Q: A phenylalanine on a loop of dUTP diphosphatase from Bacteroidales lies among several prolines. How does this nanobody meet it?

Target: MKIKLLSSGAKIPTKGSDEAAGYDLYVPKDTIIFPGRNVVPLEFAMSLDKGKHAHLRPRSGFSANGFEGHVLMAPNKFSPEPLRVDADVIQGTVDSDYRNGVGVIVYSREPRPFLITQGARIAQMVILQHSEEEIIEVEELDDTERGTGGFGSTGTH

Starting nanobody: QVQLVESGGGLVQAGDSLRLSCAASGLTFRAYLMGWFRQAPGREREFVASINSSGTAYYGTDSVKGRFAISRDNAKNTMYLQMNSLKPEDTAVYYCAAFNRRRDNSLALYWGQGTQVTVSS

Structure prediction before any mutation:
């Protein structure tokens, strides 16, 4: 995997440990998140070997789920400490031949604008290998040992 | 020059309604997140409601939700706050705010001078 930094504030993705599945992604500058959909440029570009892709995901966590940011409290006054906010990263795919700046989509239900400070972790990136399959339309599918059944086999509308 | 001008405040009785307006000039209104804040005497300014460029509304507390409705008219460069079932606790100066991101991701933030709302028992 090759990384090109596009600004002085951009940071190379990092693993938290040698066995970590994902790379932490960092905001390159102080970034304001508004209610609704936000595109956050990370200001780096990348290349991957053919047959691989990058999957952009929310940060992992066990009991402490949620996004954090400094919420706007008053004119020119953000909360001194980060607060938990109702926001998430929308998952995305970066193809192996994509060479433009990588961006992360944040969807926020927090009513107030909030600040993510430069260098904060905003998301993670997992490198995956994918299969390429020829799509063949058929009239019939084969039977399997699973059969039918499971949740919702009896419907309410 | 960016200007935000609030109007529609006044003295009313509990249970009455008021509609506040915020007329904006000197900005591309449809691109801004617009919001209302209020400040009661002796209290910190607090968030009331916001409305994004797509027309989605957000509210600060459950006590405001259901009584107040924020809206915008992009053709008139005007944001509104419909306030119903007013209570003495709603007495405050109400401020219009406009938010956008600059190219460097810094906050562009503008405030109006405020309009007084007084709700008597």

A: The structures here are modelled, and every binding effect is a prediction drawn from them rather than a measurement. Numbering is sequential along each chain, not an antibody scheme. That phenylalanine is the target's F34, touched by the binder's L33 in CDR1 and F99, R101 and L107 in CDR3.

Q: What do N100V, R101E and L107V do together in CDR3?

A: Originally N100 grazes target F34, R101 rests on F34 and hydrogen-bonds to N38 and the I32 backbone, and L107 covers I32 and F34. Predicted affinity decreases sharply, and no reliable pose emerges. Glutamate probably cannot replace arginine's hydrogen bonds, but the three effects are inseparable.

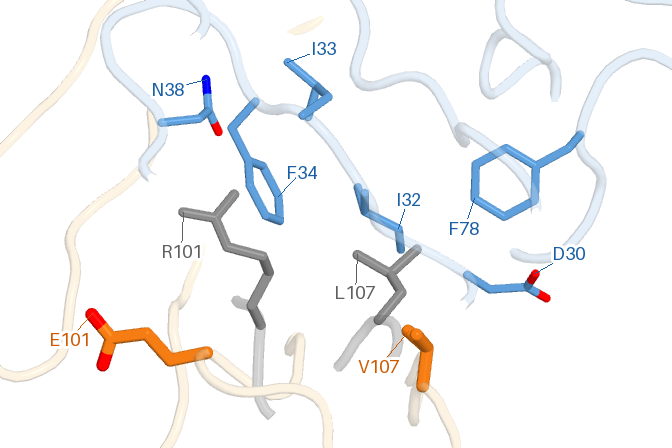
Binder changes L107V and R101E near target I32, F34 and N38, with old side chains gray, new ones orange and target residues blue. Dashes in these pictures mark polar contacts in a single prediction; the text goes by what most predictions agree on, which may be fewer bonds.

Q: What about N100K alone, where asparagine only brushes target F34?

A: It ranks lower than the start. Lysine brushes F34 just as lightly, so the contacts don't explain the loss.

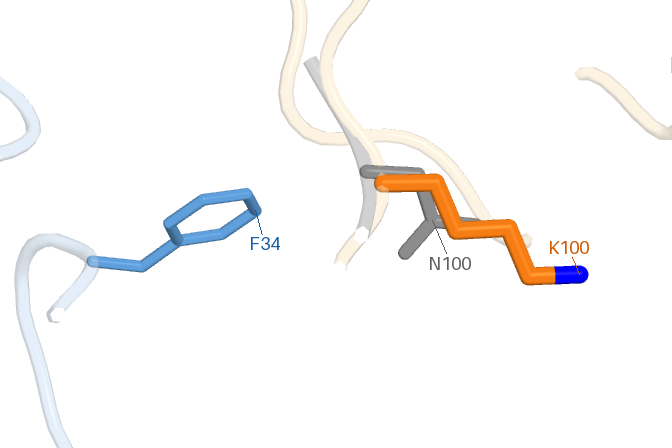
N100K beside target F34.

Q: And Y58E with N105Y?

A: In CDR2, Y58 lies against target P35 and P111 and hydrogen-bonds to the G36 backbone, while N105 in CDR3 touches target K29. The pair ranks far worse, without a dependable pose. A charge may suit those prolines poorly, though either change could be responsible.

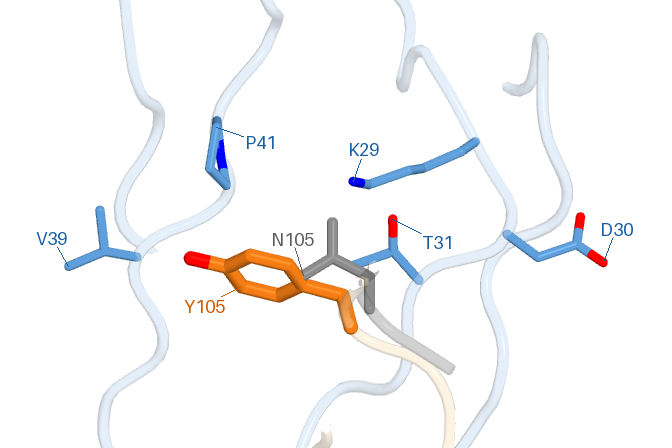
N105Y near target K29, D30 and T31.

Q: Binder F99 nestles against target F34, L72 and P113. What happens with F99D?

A: Predicted affinity decreases greatly, and the binder has no convincing placement. Aspartate likely removes a broad nonpolar contact and puts a charge in a greasy patch.

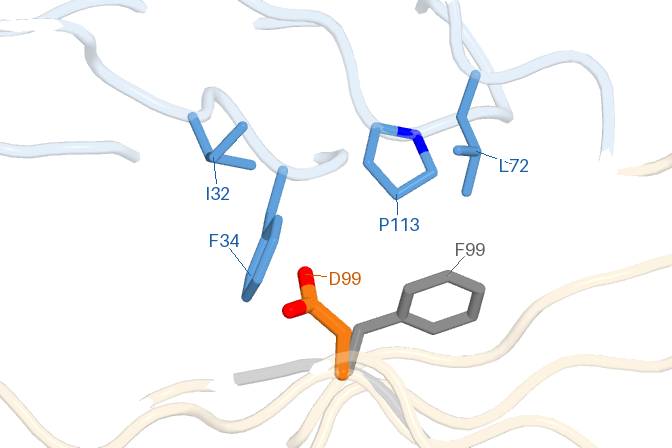
F99D laid onto the earlier design's pose, with target F34, L72 and P113.

Q: R30 in CDR1 has no lasting contact with the target. How does R30S fare?

A: It ranks higher and becomes the best design so far. Serine makes no steady contact either, so the interface offers no explanation.

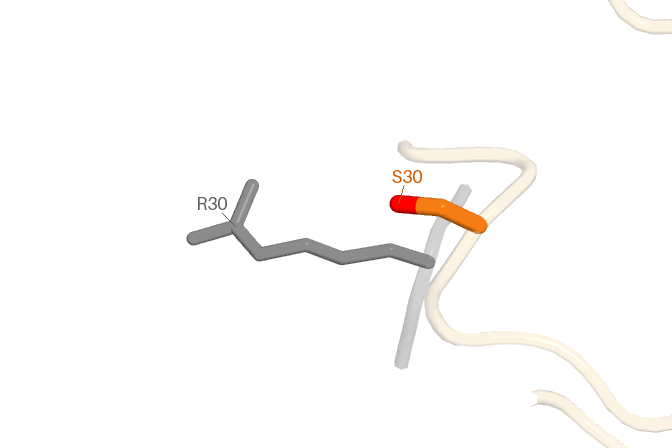
R30S, with no target residue close enough to draw.

Q: With S30 kept, what about L107A and L109T in CDR3?

A: Here L107 touches target I32, F34 and F78, and L109 touches target L72. The variant ranks much lower. Alanine reaches only I32 and threonine merely skims N76, which suggests that lost nonpolar packing is costly.

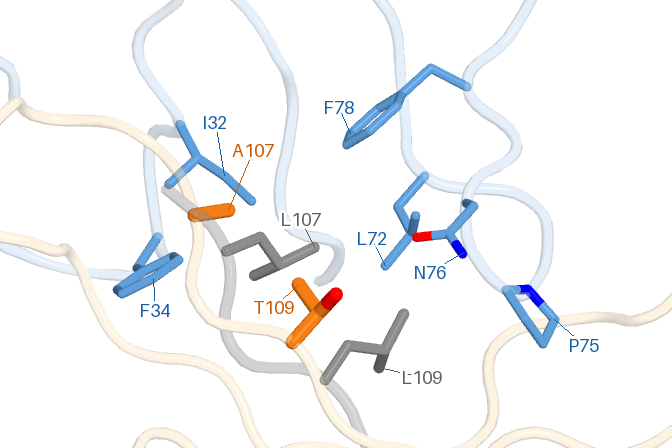
L107A and L109T among target I32, F34, L72, N76 and F78.

Q: Binder N105 now only grazes target K29 and I32. What does N105G do?

A: It ranks far worse, with no trustworthy pose. Such light contacts don't account for so large a drop in this design.

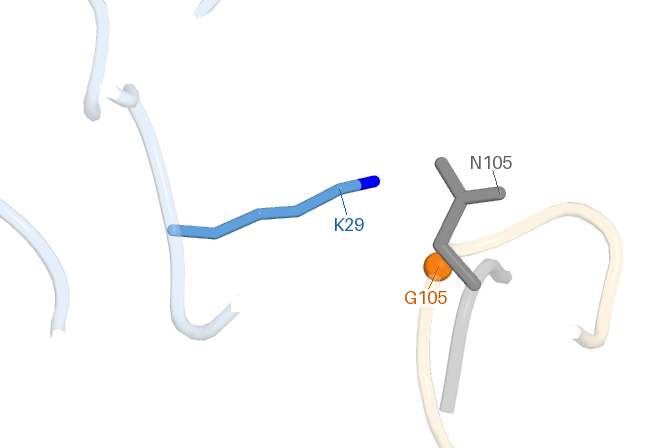
N105G beside target K29.

Q: And R101K, replacing the arginine that holds target I32, F34 and N38?

A: There is a large decrease in predicted affinity. Yet lysine keeps both hydrogen bonds and lies against I32 and F34, although the binder's framework W111 loses contact with target A74. Arginine's flat guanidinium group may fit better, but the contacts explain little.

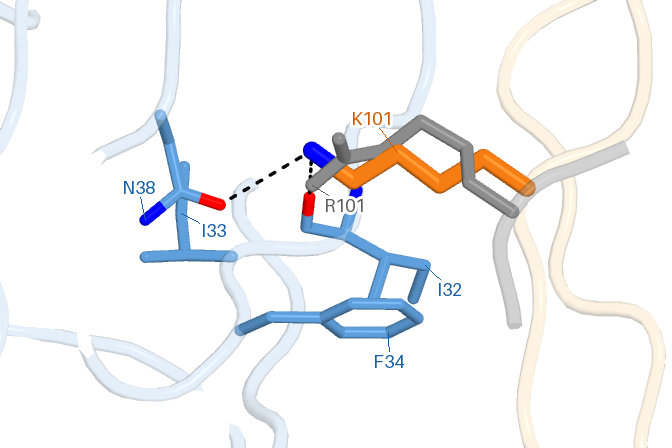
R101K with target I32, F34 and N38.

Q: What about R102L with L109Q?

A: R102 in CDR3 has no regular partner, and L109 leans on target L72. Predicted affinity increases, and both changes carry forward. L102 also lacks a partner, but Q109 meets target N76 and hydrogen-bonds to its side chain and backbone. Binder N52 and Y58 gain hydrogen bonds to the target's P35 and G36 backbones, respectively, and R101 gains packing against I32. The new polar contacts plausibly help, though neither change is isolated.

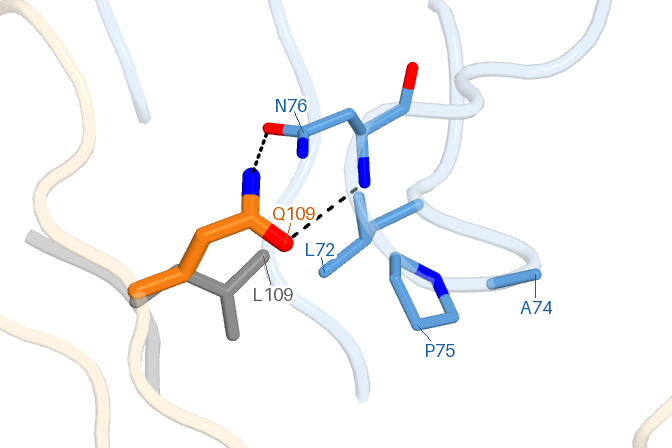
L109Q near target L72, P75 and N76.

Q: What does F99Y do to the ring facing target F34, L72 and P113?

A: The variant ranks worse. Tyrosine keeps those partners, but the hydrogen bonds from binder N52 and Y58 disappear, and L107 loses target P113. Accommodating the hydroxyl may nudge the binder out of place.

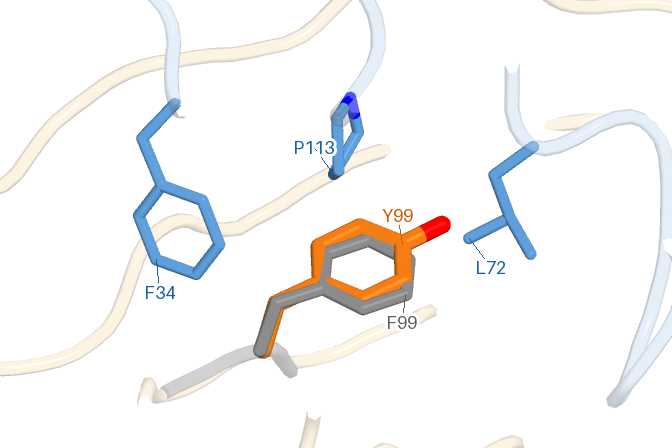
F99Y against target F34, L72 and P113.

Q: How do Y58F, N100Y and N105G fare together?

A: Beforehand, Y58 touches target P35, R109 and P111 and bonds to G36, and N100 grazes target F34. N105 touches target K29 and T31 and shares a backbone hydrogen bond with I32. This variant ranks better and is now the best design so far. F58 keeps the packing without the hydrogen bond, Y100 still grazes F34, and G105 keeps only the backbone bond. Binder L107 loses target L72 and P113. Nothing here clearly explains the gain, and the contrast with N105G alone suggests that its surroundings matter.

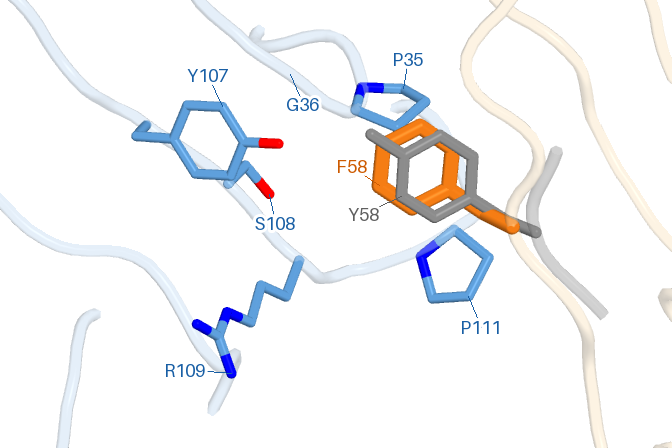
Y58F near target P35, G36, R109 and P111.

Q: From there, what about L33Q with L107G?

A: L33 sits against target F34, P35 and P113, and L107 against I32 and F34. Predicted affinity decreases steeply, leaving no credible pose. Removing both leucines probably strips away much of the nonpolar cover around F34.

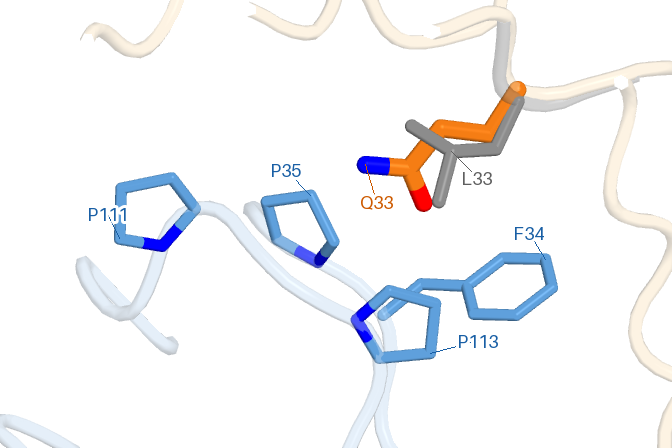
L33Q laid onto the earlier design's pose, with target F34, P35 and P113.

Q: Binder Q109 bonds to the side chain and backbone of target N76. What about Q109W?

A: It ranks lower. Tryptophan spreads over target L72, N76 and F78 and keeps the side-chain bond, but the backbone bond goes, as does binder W111's contact with target A74. The added bulk apparently doesn't compensate.

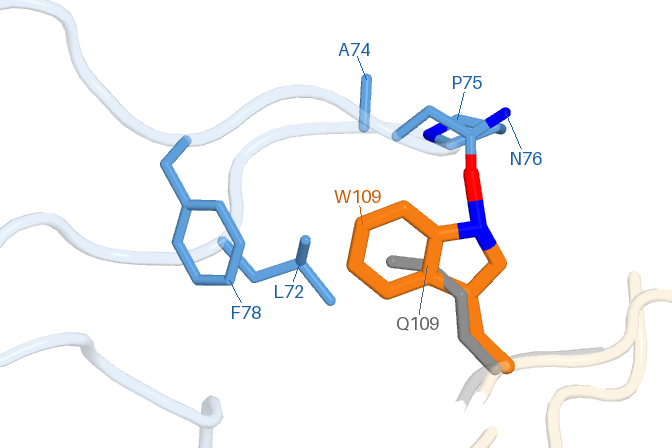
Q109W among target L72, A74, N76 and F78.

Q: And S50W with D104Y?

A: S50 in CDR2 hydrogen-bonds to the target's P111 backbone, while D104 in CDR3 skims target K29 and D30. The pair ranks far lower and cannot be placed reliably. Tryptophan may be too large for serine's space, though D104Y could contribute.

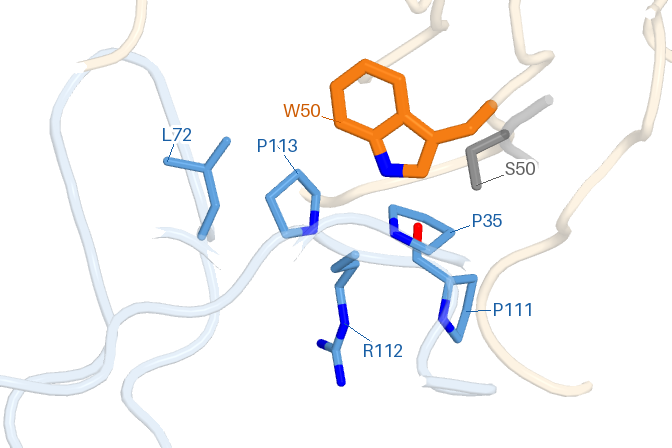
S50W near target P35, P111, R112 and P113.

Q: Binder G105 pairs its backbone with that of target I32. What if G105N restores the asparagine?

A: Predicted affinity is essentially unchanged, so glycine stays. Asparagine keeps the bond and adds contact with target K29 and T31, suggesting that this side chain matters little in the current design.

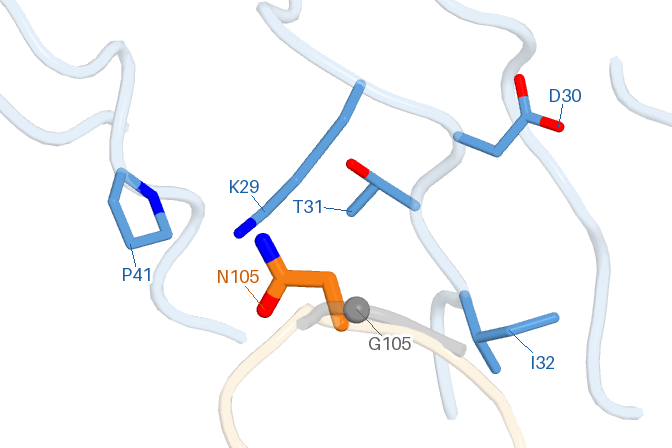
G105N beside target K29, T31 and I32.

Q: What about S50D with Y100W?

A: S50 has its bond to target P111, and Y100 lightly touches F34. Predicted affinity decreases. W100 remains marginal, while D50 loses the bond and only brushes target P35, P111, R112 and P113. Charged aspartate cannot donate to a backbone carbonyl, a possible cause that this pair doesn't isolate. Binder F58 also loses target R109.

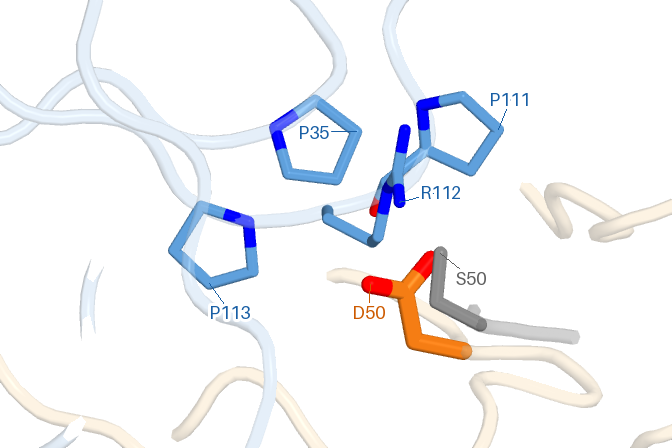
S50D near target P35, P111, R112 and P113.

Q: Binder R101 now lies on target I32 and F34 and bonds to N38. How does R101Y do?

A: It ranks worse. Tyrosine instead meets target K29, D30 and T31, bonding to the D30 backbone. These contacts seem a poor trade for F34 and N38.

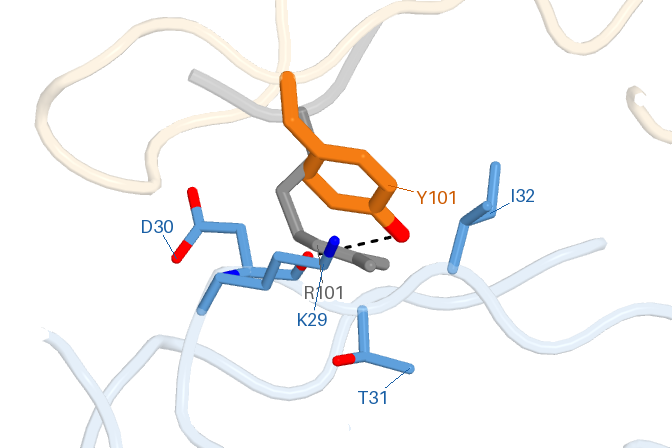
R101Y with target K29, D30 and T31, the old binder laid onto the new pose.

Q: And R101Y combined with F58I and Y59P?

A: R101 starts with the same partners, F58 rests on target P35, R109 and P111, and Y59 in CDR2 grazes P111. The variant ranks much worse. The binder adopts a different pose, with I58 on F34, P59 just reaching P35, and Y101 again at K29, D30 and T31. Losing the aromatic ring or constraining CDR2 with proline may add to the cost of R101Y.

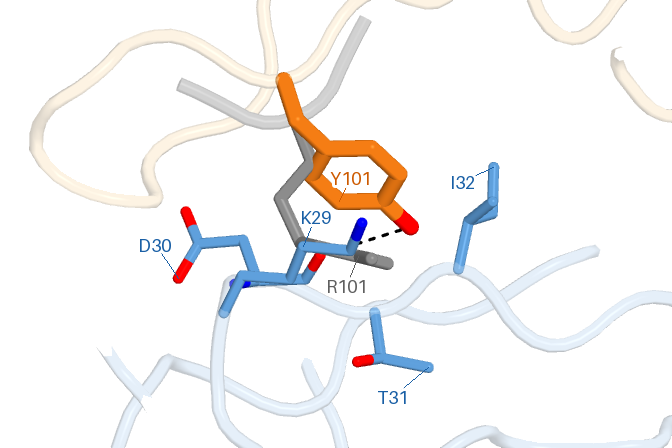
R101Y in this variant near target K29, D30 and T31, the old binder laid onto the new pose.

Q: Which design comes out best overall?

A: The one carrying R30S, Y58F, N100Y, R102L, N105G and L109Q, which ranks far higher than the start and has a confidently predicted interface.

Its sequence: QVQLVESGGGLVQAGDSLRLSCAASGLTFSAYLMGWFRQAPGREREFVASINSSGTAFYGTDSVKGRFAISRDNAKNTMYLQMNSLKPEDTAVYYCAAFYRLRDGSLAQYWGQGTQVTVSS

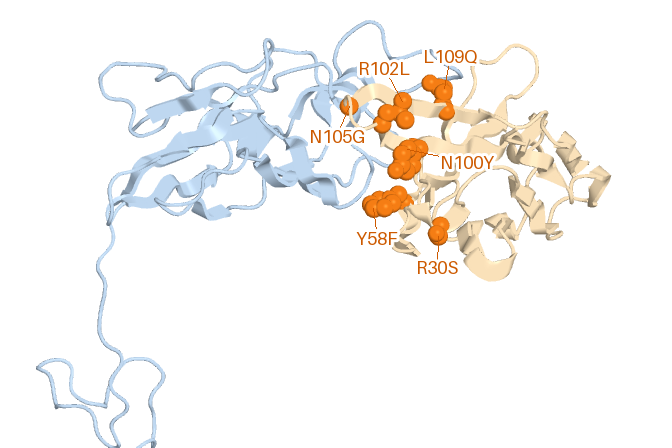
The whole final complex, with the target pale blue, the binder pale orange and side chains that differ from the start as orange spheres.

Q: So what does this target want from a binder?

A: The predictions favor nonpolar cover around target F34 and the nearby prolines, supplied by binder L33, F99 and L107, with an aromatic ring at 58. From the framework, F47 meets target P111 and R112, and R45 and W111 meet P75.

Around that core, they favor arginine at 101 reaching target N38, a small serine at 50 bonding to the P111 backbone, and glutamine at 109 pairing with N76. Binder N52 bonds to the target's P35 backbone. Position 105 bonds to target I32 through its backbone and accepts glycine or asparagine in the final design.

They disfavor a charge or hydroxyl at 99, lysine or tyrosine at 101, lysine at 100 and tryptophan at 109. Shrinking the core leucines, making them polar, replacing S50 or losing the ring at 58 also looks unfavorable, though that evidence comes only from combined changes.